# A nanobody against bacterial ribosomal protein uL18

The site on uL18, a protein of the large ribosomal subunit, posed a problem of mixed chemistry. It centred on a helix where lysines surrounded an aspartate and a small nonpolar patch. A binder had to cover that surface while compensating the charged groups for the water they lost.

Target sequence: MSTRLIKKNRSKKKLDYDQHVVVVYRSNKNIVAQLIEPKTKKTLATANSYQEKGTKIERSTKVGLKMADIIKKKKITKVLFDRNGYLYHGRVKALAESIRENNVNI

Starting nanobody: QVQLVESGGGLVQAGGSLRLSCAASGSSISNYFMGWYRQAPGKQRDFLAVIGSTGNILYADSVKGRFTISRDNAKNTAYLQMNSLKVEDTAVYYCAAEDIDDPGQYYWGQGTQVTVSS

A model of the two together, with the target as the first chain:
């Protein structure tokens, strides 16, 4: 029940809060990635799958490509990936792997 | 707001090649994801390829190795080079632009017909 929230609150990655973070939000049908500015925690950009076509994996890969493009255009070179308590598989993995494949260090 | 016009479609024999163009007006494509889609009669519109503003590219598995997406921001145009065409590639091909600063807002061209004969 609260294991995901406890892991979020106690993540060692919060000790490195001077870096930008991509946070994932997943529903049954969609996936969202948000780019978060360090210190202020302001959302700098959002990419989502709502209007994407294809399989769930293909749509997640496209969200990752879009997020990577945004990060590179903003000249951000390293980003922490926050899986937001979700398991690293399926759509979450596809999104993260797409970011890496598009030359963003996460 | 960007407007898109596709061109370069037509009739081609299997094994042949076509190059589609997507001319944009009203805005520079430099801040857009540019994509290509197709729709055969009675089927859903299928994703083919997308190119980001920094040059990141993704292809659908069905067209990898045969299709090449590109963009020329100076000409405000995106392209789809289609090689080794198959009868199943017959469809209306659509160009799409998605504003990087307003994700989820898509602009579509009118489509161009590609017919591949055996």
């Amino acid at each position: 029940m609260s294991t995901r929230l406890i892991k979020k609150n106690r993540s060692k990655k919060k000790l490195d809060y001077d870096q930008h973070v991509v946070v994932v939000y997943r529903s049954n049908k969609n996936i969202v990635a948000q780019l978060i500015e360090p210190k202020t925690k302001k959302t700098l950009a959002t990419a989502n799958s709502y209007q994407e076509k294809g399989t769930k994996i293909e749509r997640s890969t496209k969200v990752g490509l879009k997020m990577a493009d945004i990060i590179k255009k903003k000249k951000i070179t390293k980003v922490l990936f926050d899986r937001n308590g979700y398991l690293y598989h399926g759509r979450v993995k596809a999104l993260a792997e797409s970011i890496r494949e598009n030359n963003v260090n996460i | 707001q960007v407007q898109l016009v596709e061109s370069g479609g037509g009739l081609v024999q299997a094994g042949g090649s076509l190059r589609l163009s997507c001319a944009a007006s009203g805005s520079s494509i430099s801040n857009y994801f540019m994509g290509w889609y197709r729709q055969a009669p009675g089927k859903q519109r299928d994703f083919l390829a997308v190119i980001g503003s920094t040059g990141n590219i993704l292809y659908a598995d069905s067209v990898k190795g045969r299709f090449t997406i590109s963009r020329d921001n100076a000409k405000n145009t995106a392209y789809l080079q289609m090689n080794s065409l198959k009868v199943e590639d017959t469809a209306v091909y659509y160009c799409a632009a998605e504003d990087i600063d307003d994700p989820g807002q898509y602009y579509w061209g009118q489509g161009t017909q590609v017919t591949v004969s055996s």

All structures and changes in binding described here were computational predictions, not experimental observations. Residues were numbered sequentially along each chain, without an antibody numbering scheme. Every swap was made in the nanobody and compared with the running best, initially the starting design.

## CDR1 and CDR2 along the helix

Trial 1 made the swap F33E in CDR1, where Phe33 lay against the target's Lys66 and Asp69. The variant ranked about level with the start and was not kept. It yielded no reliable structure, so the placement of the glutamate remained unknown.

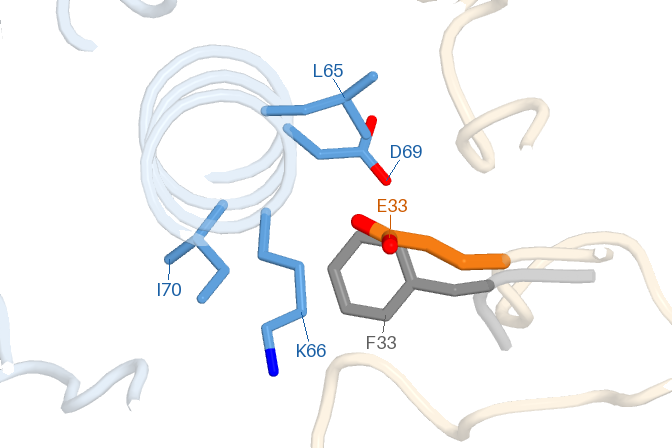
F33E near the target's Lys66, Asp69 and Ile70, with the old side chain gray, the new one orange and target residues blue. The close-ups each come from a single predicted structure, whose polar contacts are dashed; the text counts only contacts that most of the models share.

Trial 2, S53R, replaced a CDR2 serine that hydrogen-bonded to the target's Asp69 through both backbone and side chain. It scored below the running best. The complex could not be modelled with confidence, but losing a hydroxyl suited to the carboxylate was a plausible cause.

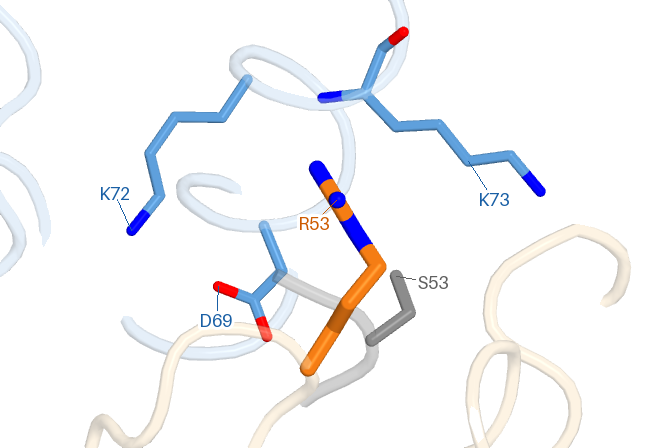
S53R with the target's Asp69, Lys72 and Lys73.

In trial 3, G55R put an arginine in place of a glycine that only grazed the target's Asp69. The ranking hardly moved, and the glycine stayed. Arg55 remained just as peripheral and formed no salt bridge.

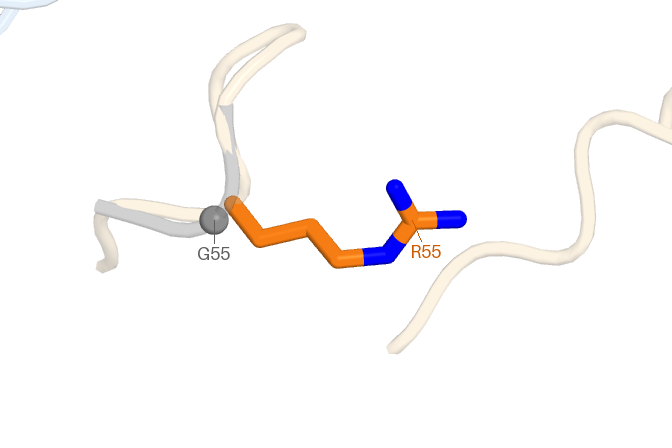
G55R, with no target residue close enough to be drawn.

Trial 4 tested I57T, at an isoleucine in marginal contact with the target's Leu65. The modelled interface improved greatly, and this became the running best. Thr57 was equally marginal, although the binder's Phe33 now also reached the target's Ile70. The benefit was probably indirect: a more polar residue here may have helped the loops settle against the helix.

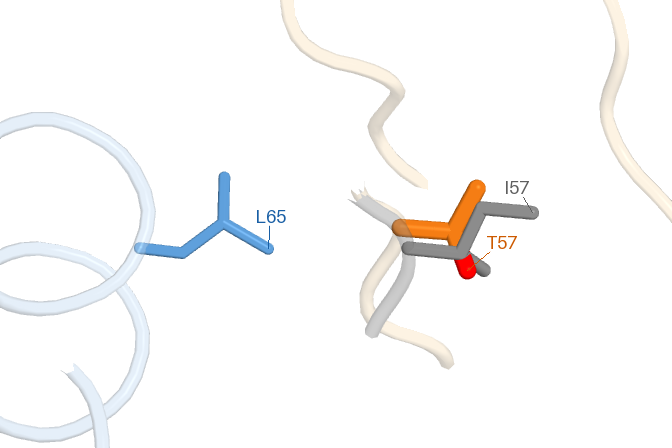
I57T beside the target's Leu65.

## CDR3 and its neighbouring loops

Trial 5, D99N, neutralised a CDR3 aspartate that had no persistent contact with the target. It ranked higher and was carried forward along with I57T. Asn99 made no lasting contact either, so the contacts did not explain the gain.

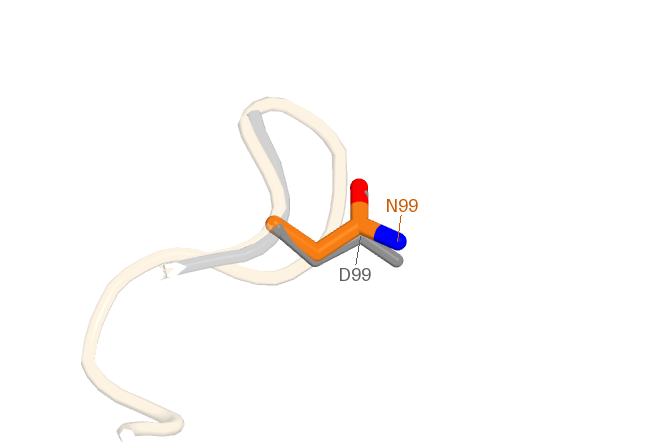
D99N, with no target residue near enough to appear.

Trial 6 introduced F33R, at a ring that by then rested on the target's Lys66, Asp69 and Ile70. The swap was predicted to weaken binding sharply. Arg33 formed a salt bridge with Asp69 but gave up Ile70, and the binder's Thr54 and Pro103 also lost packing. The ion pair apparently could not repay the loss of the ring's nonpolar fit.

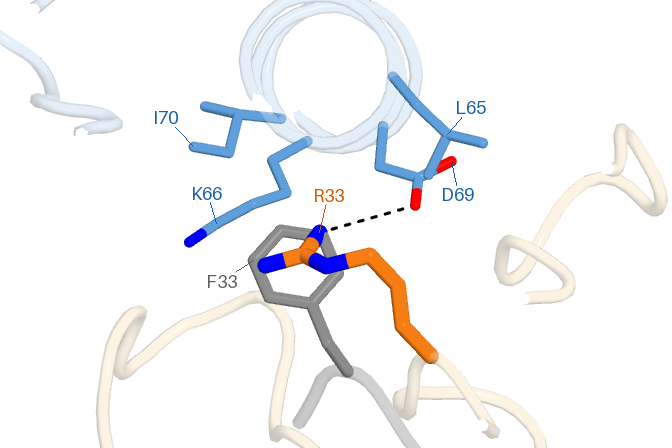
F33R among the target's Leu65, Lys66, Asp69 and Ile70.

In trial 7, T57K changed a threonine that just brushed the target's Leu65 and Asn102. The two designs scored about equally, and threonine was retained. Lys57 stayed at the fringe, while the binder's Asn56 lost a hydrogen bond to Asn102. With lysine doing about as well as threonine, the earlier gain may have come mainly from removing isoleucine.

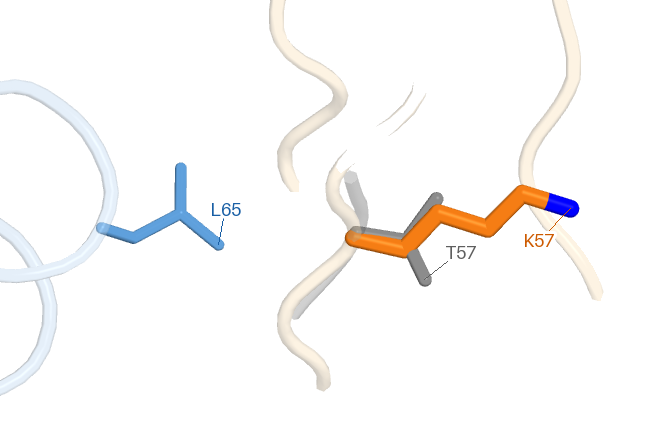
T57K next to the target's Leu65.

Trial 8, G104A, added a methyl group to a CDR3 glycine lying at the edge of contact with the target's Gln51. The variant ranked far lower. Ala104 made no closer contact, and although the binder's Tyr37 gained the target's Lys53, its Pro103 left the target's Thr46 and its Tyr106 lost hydrogen bonds to the target's Glu52 and Lys66. Glycine probably allowed a loop shape that alanine resisted.

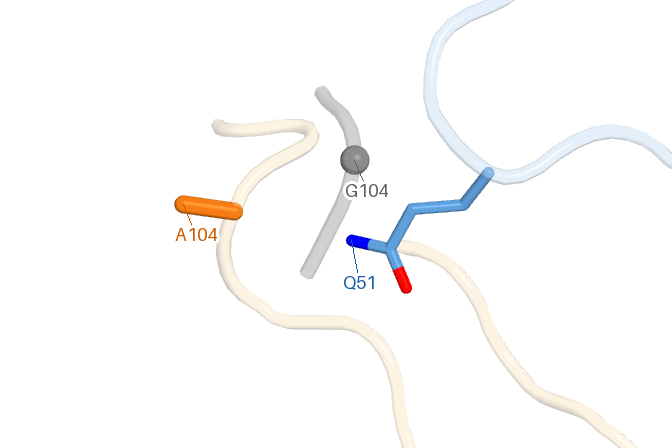
G104A near the target's Gln51.

Trial 9 made the adjacent swap P103Y, where proline sat against Thr46 on a target strand. The modelled interface deteriorated markedly. Tyr103 spread over the target's Thr46, Ala47 and Asn48 and hydrogen-bonded to the Asn48 backbone. However, the binder's Ser30 and Thr54 lost the target's Lys73, and its Phe33 lost Ile70. The larger residue seemed to have gained the strand at the expense of the helix.

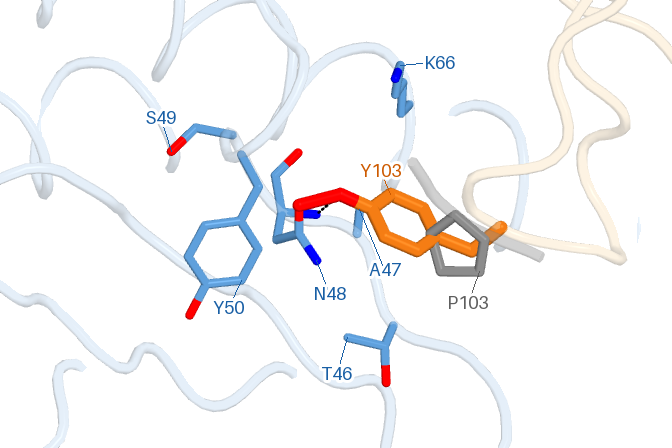
P103Y along the target's Thr46, Ala47 and Asn48.

## The helix face from Thr61 to Lys73

Trial 10, L58F, enlarged a CDR2 leucine that nestled against the target's Thr61 and Lys62. It was far inferior by the score. Phe58 kept those partners and added the target's Glu58, so the contacts offered no clear reason for the drop.

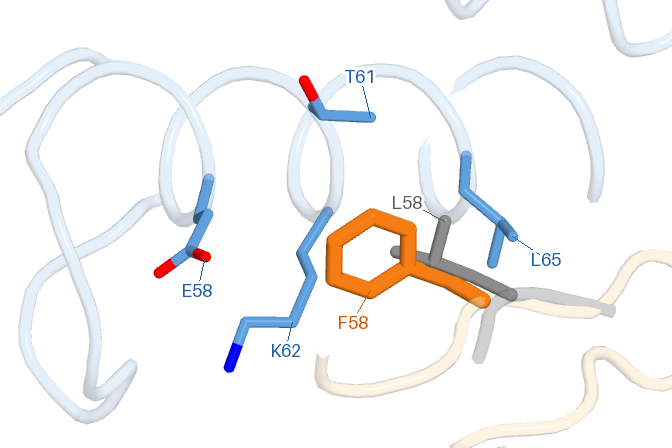
L58F with the target's Glu58, Thr61, Lys62 and Leu65.

Trial 11 placed a larger ring over the target's Lys66, Asp69 and Ile70, the partners of Phe33, through F33W. It scored far below the running best. Trp33 still covered Lys66 and Ile70 and hydrogen-bonded to Asp69, while the binder's Thr54 traded packing on the target's Lys73 for a hydrogen bond to Lys72. The indole may have been too bulky to leave CDR2 undisturbed.

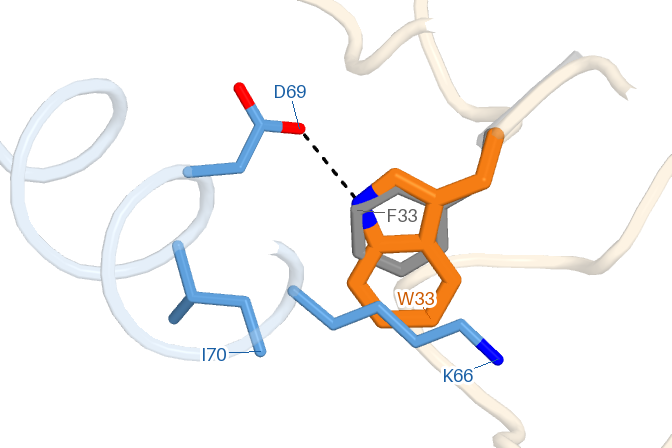
F33W against the target's Lys66, Asp69 and Ile70.

In trial 12, F33Q exchanged the same phenyl ring for a neutral amide. Predicted binding weakened greatly. No dependable structure emerged, but a flexible polar chain was presumably a poor substitute for a flat nonpolar surface.

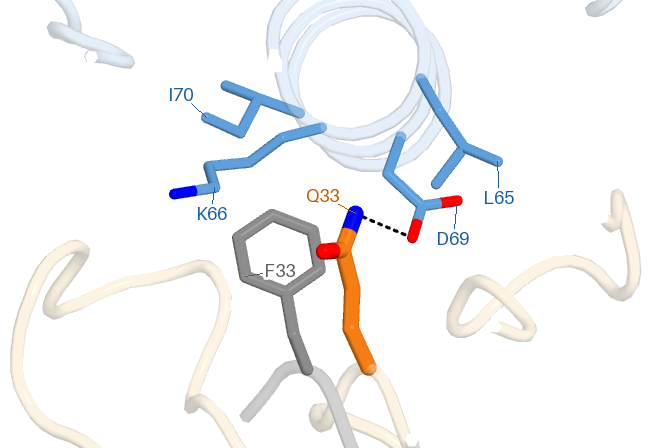
F33Q near the target's Leu65, Lys66, Asp69 and Ile70.

Trial 13 tested G52R, at a CDR2 glycine that made only glancing contact with the target's Asp69. This design ranked much lower. Its binding geometry was uncertain; a likely explanation was that the loop passed too near the helix to accommodate a long side chain.

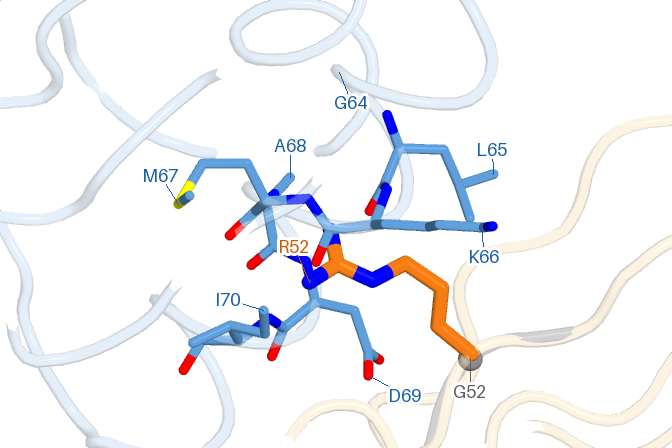
G52R laid onto the earlier design's pose, with the target's helix from Gly64 to Ile70.

Trial 14, N56L, replaced an asparagine that touched the target's Leu65 and hydrogen-bonded to its Asn102. The variant was superior by the score and became the running best. Leu56 gave up the hydrogen bond but fitted against the target's Leu65, Ala68, Asp69, Lys72 and Asn102, and the binder's Leu58 now reached Leu65 too. Leucine, similar in size to asparagine, probably covered this largely nonpolar patch without the cost of burying an amide.

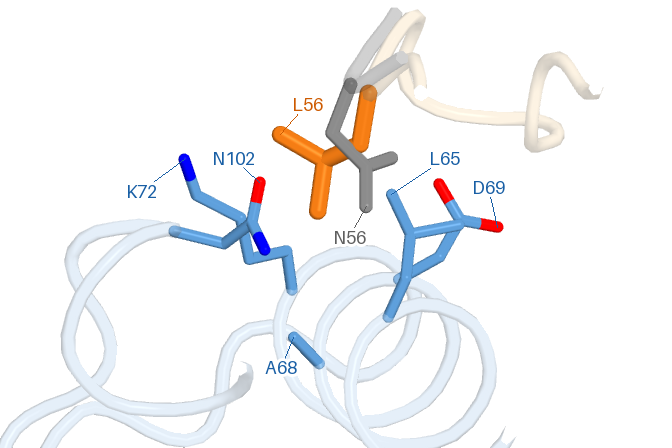
N56L amid the target's Leu65, Ala68, Asp69, Lys72 and Asn102.

In trial 15, S53K replaced the serine whose hydroxyl and backbone both bonded to the target's Asp69. The modelled interface deteriorated substantially. Lys53 kept only the backbone bond and lay against the target's like-charged Lys73, which lost its hydrogen bonds to the binder's Ser30 and Asn31. The long cation appeared to disturb Lys73 without pairing with the aspartate.

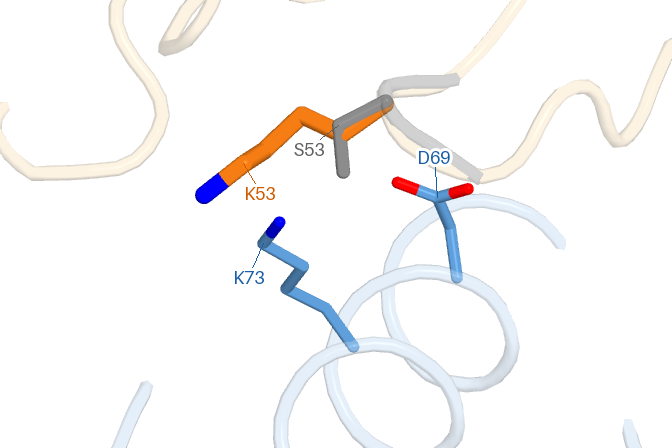
S53K beside the target's Asp69 and Lys73.

Trial 16 repeated F33E in the current background, where Phe33 covered the target's Lys66, Asp69 and Ile70. This time it scored far below the running best. Glu33 formed a salt bridge with Lys66, but lost Asp69 and Ile70 and came near the target's negatively charged Glu52. The binder's Asn31 and Leu58 also lost contacts. The level result in trial 1 may have reflected a starting design with less to lose, since its ring had not yet reached Ile70.

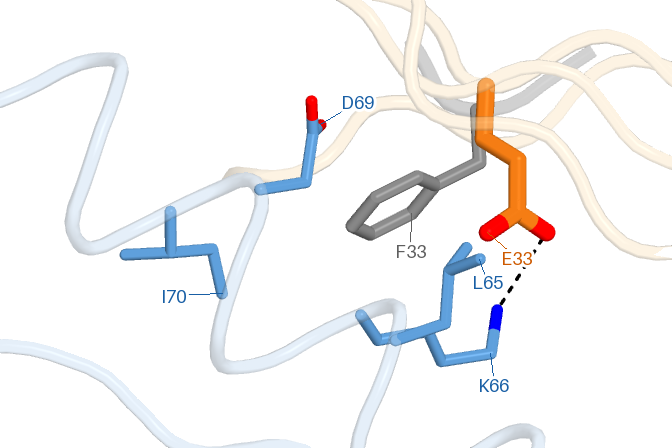
F33E among the target's Leu65, Lys66, Asp69 and Ile70.

Trial 17 revisited S53R, again removing the hydroxyl bonded to the target's Asp69. It ranked far lower. Arg53 retained the backbone bond and leaned on the target's Lys73, which again lost the binder's Ser30 and Asn31. The resemblance to the lysine variant suggested that long basic side chains disrupted this polar network.

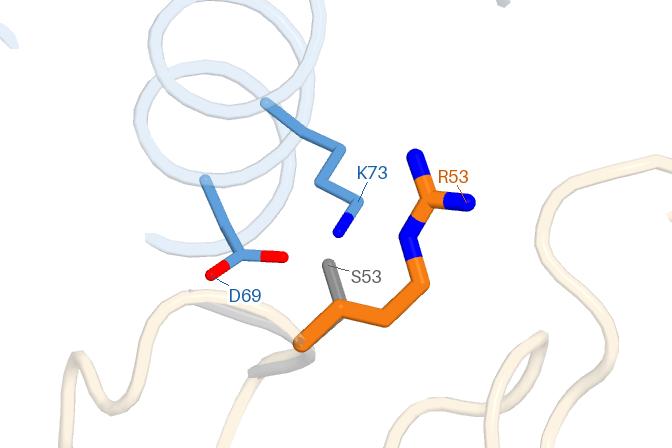
S53R with the target's Asp69 and Lys73.

Trial 18, L56F, put a ring in place of the leucine seated among the target's Leu65, Ala68, Asp69, Lys72 and Asn102. It was predicted to weaken binding considerably. No trustworthy complex was obtained, though the patch may have been too confined for a rigid aromatic group.

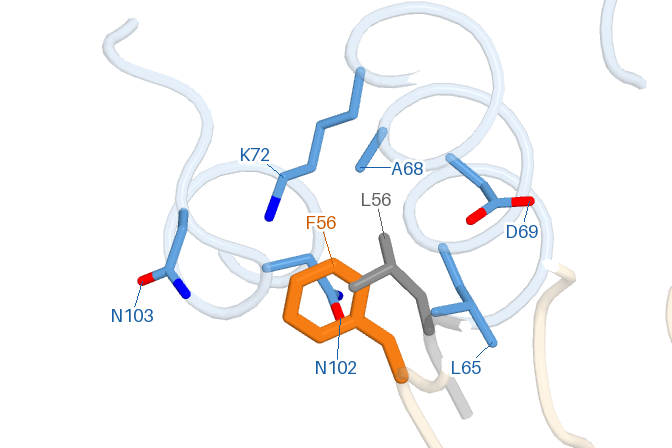
L56F near the target's Leu65, Ala68, Asp69, Lys72 and Asn102.

Trial 19 made the swap L58Y, at a leucine now touching the target's Thr61, Lys62 and Leu65. The ranking was essentially unchanged, and leucine stayed. Tyr58 kept Thr61 and Lys62 but lost Leu65, and the binder's Asp61 came near the target's like-charged Glu58. Size alone therefore seemed unlikely to explain the earlier phenylalanine result, although both the hydroxyl and the background differed.

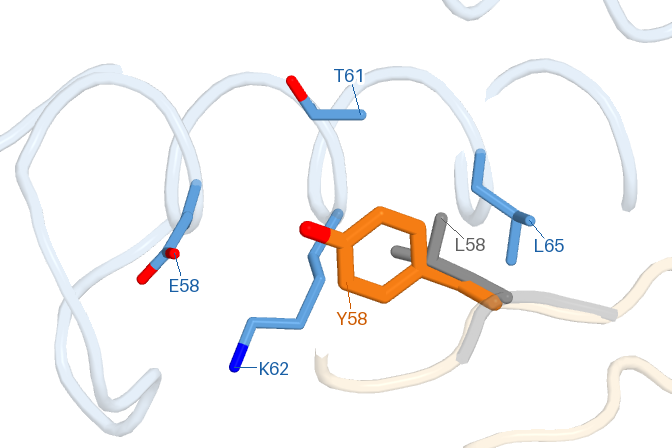
L58Y with the target's Glu58, Thr61, Lys62 and Leu65.

## The interface as a whole

The best design overall carried N56L, I57T and D99N. It ranked far above the start, and its interface was predicted with confidence.

Final nanobody: QVQLVESGGGLVQAGGSLRLSCAASGSSISNYFMGWYRQAPGKQRDFLAVIGSTGLTLYADSVKGRFTISRDNAKNTAYLQMNSLKVEDTAVYYCAAENIDDPGQYYWGQGTQVTVSS

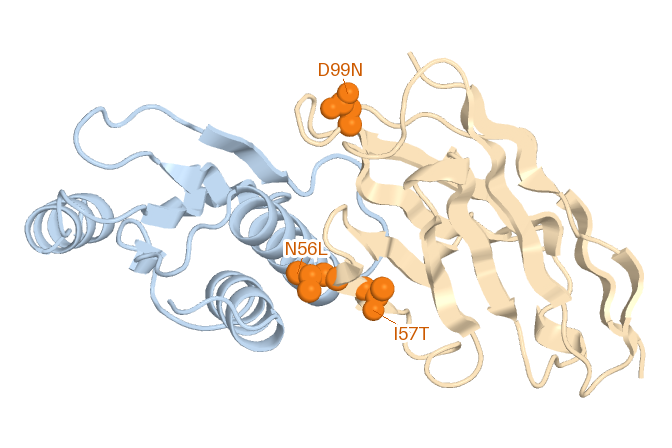
The final complex, with the target pale blue, the binder pale orange and the side chains changed by N56L, I57T and D99N as orange spheres.

The predictions favored closely fitted nonpolar side chains along the target's helix: phenylalanine at binder position 33 over Lys66, Asp69 and Ile70, leucine at 56 by Leu65 and Ala68, and leucine or tyrosine at 58 against Thr61 and Lys62. Small polar residues served the charges, with the binder's Ser53 and Thr54 bonding to the target's Asp69, and its Ser30 and Asn31 to Lys73. In CDR3, Glu98 and Tyr106 held the target's Lys66 and Ile100 met its Ile70. Of these contact positions, only 33, 53, 56 and 58 were varied.

Around this core, the predictions favored keeping the binder's Gly52, Pro103 and Gly104, with a polar residue at 57 and asparagine over aspartate at 99. They argued against long cations at 52 and 53, tryptophan at 33, phenylalanine at 56 or 58, and trading the Phe33 ring for an amide or a charge, even when that charge made a salt bridge.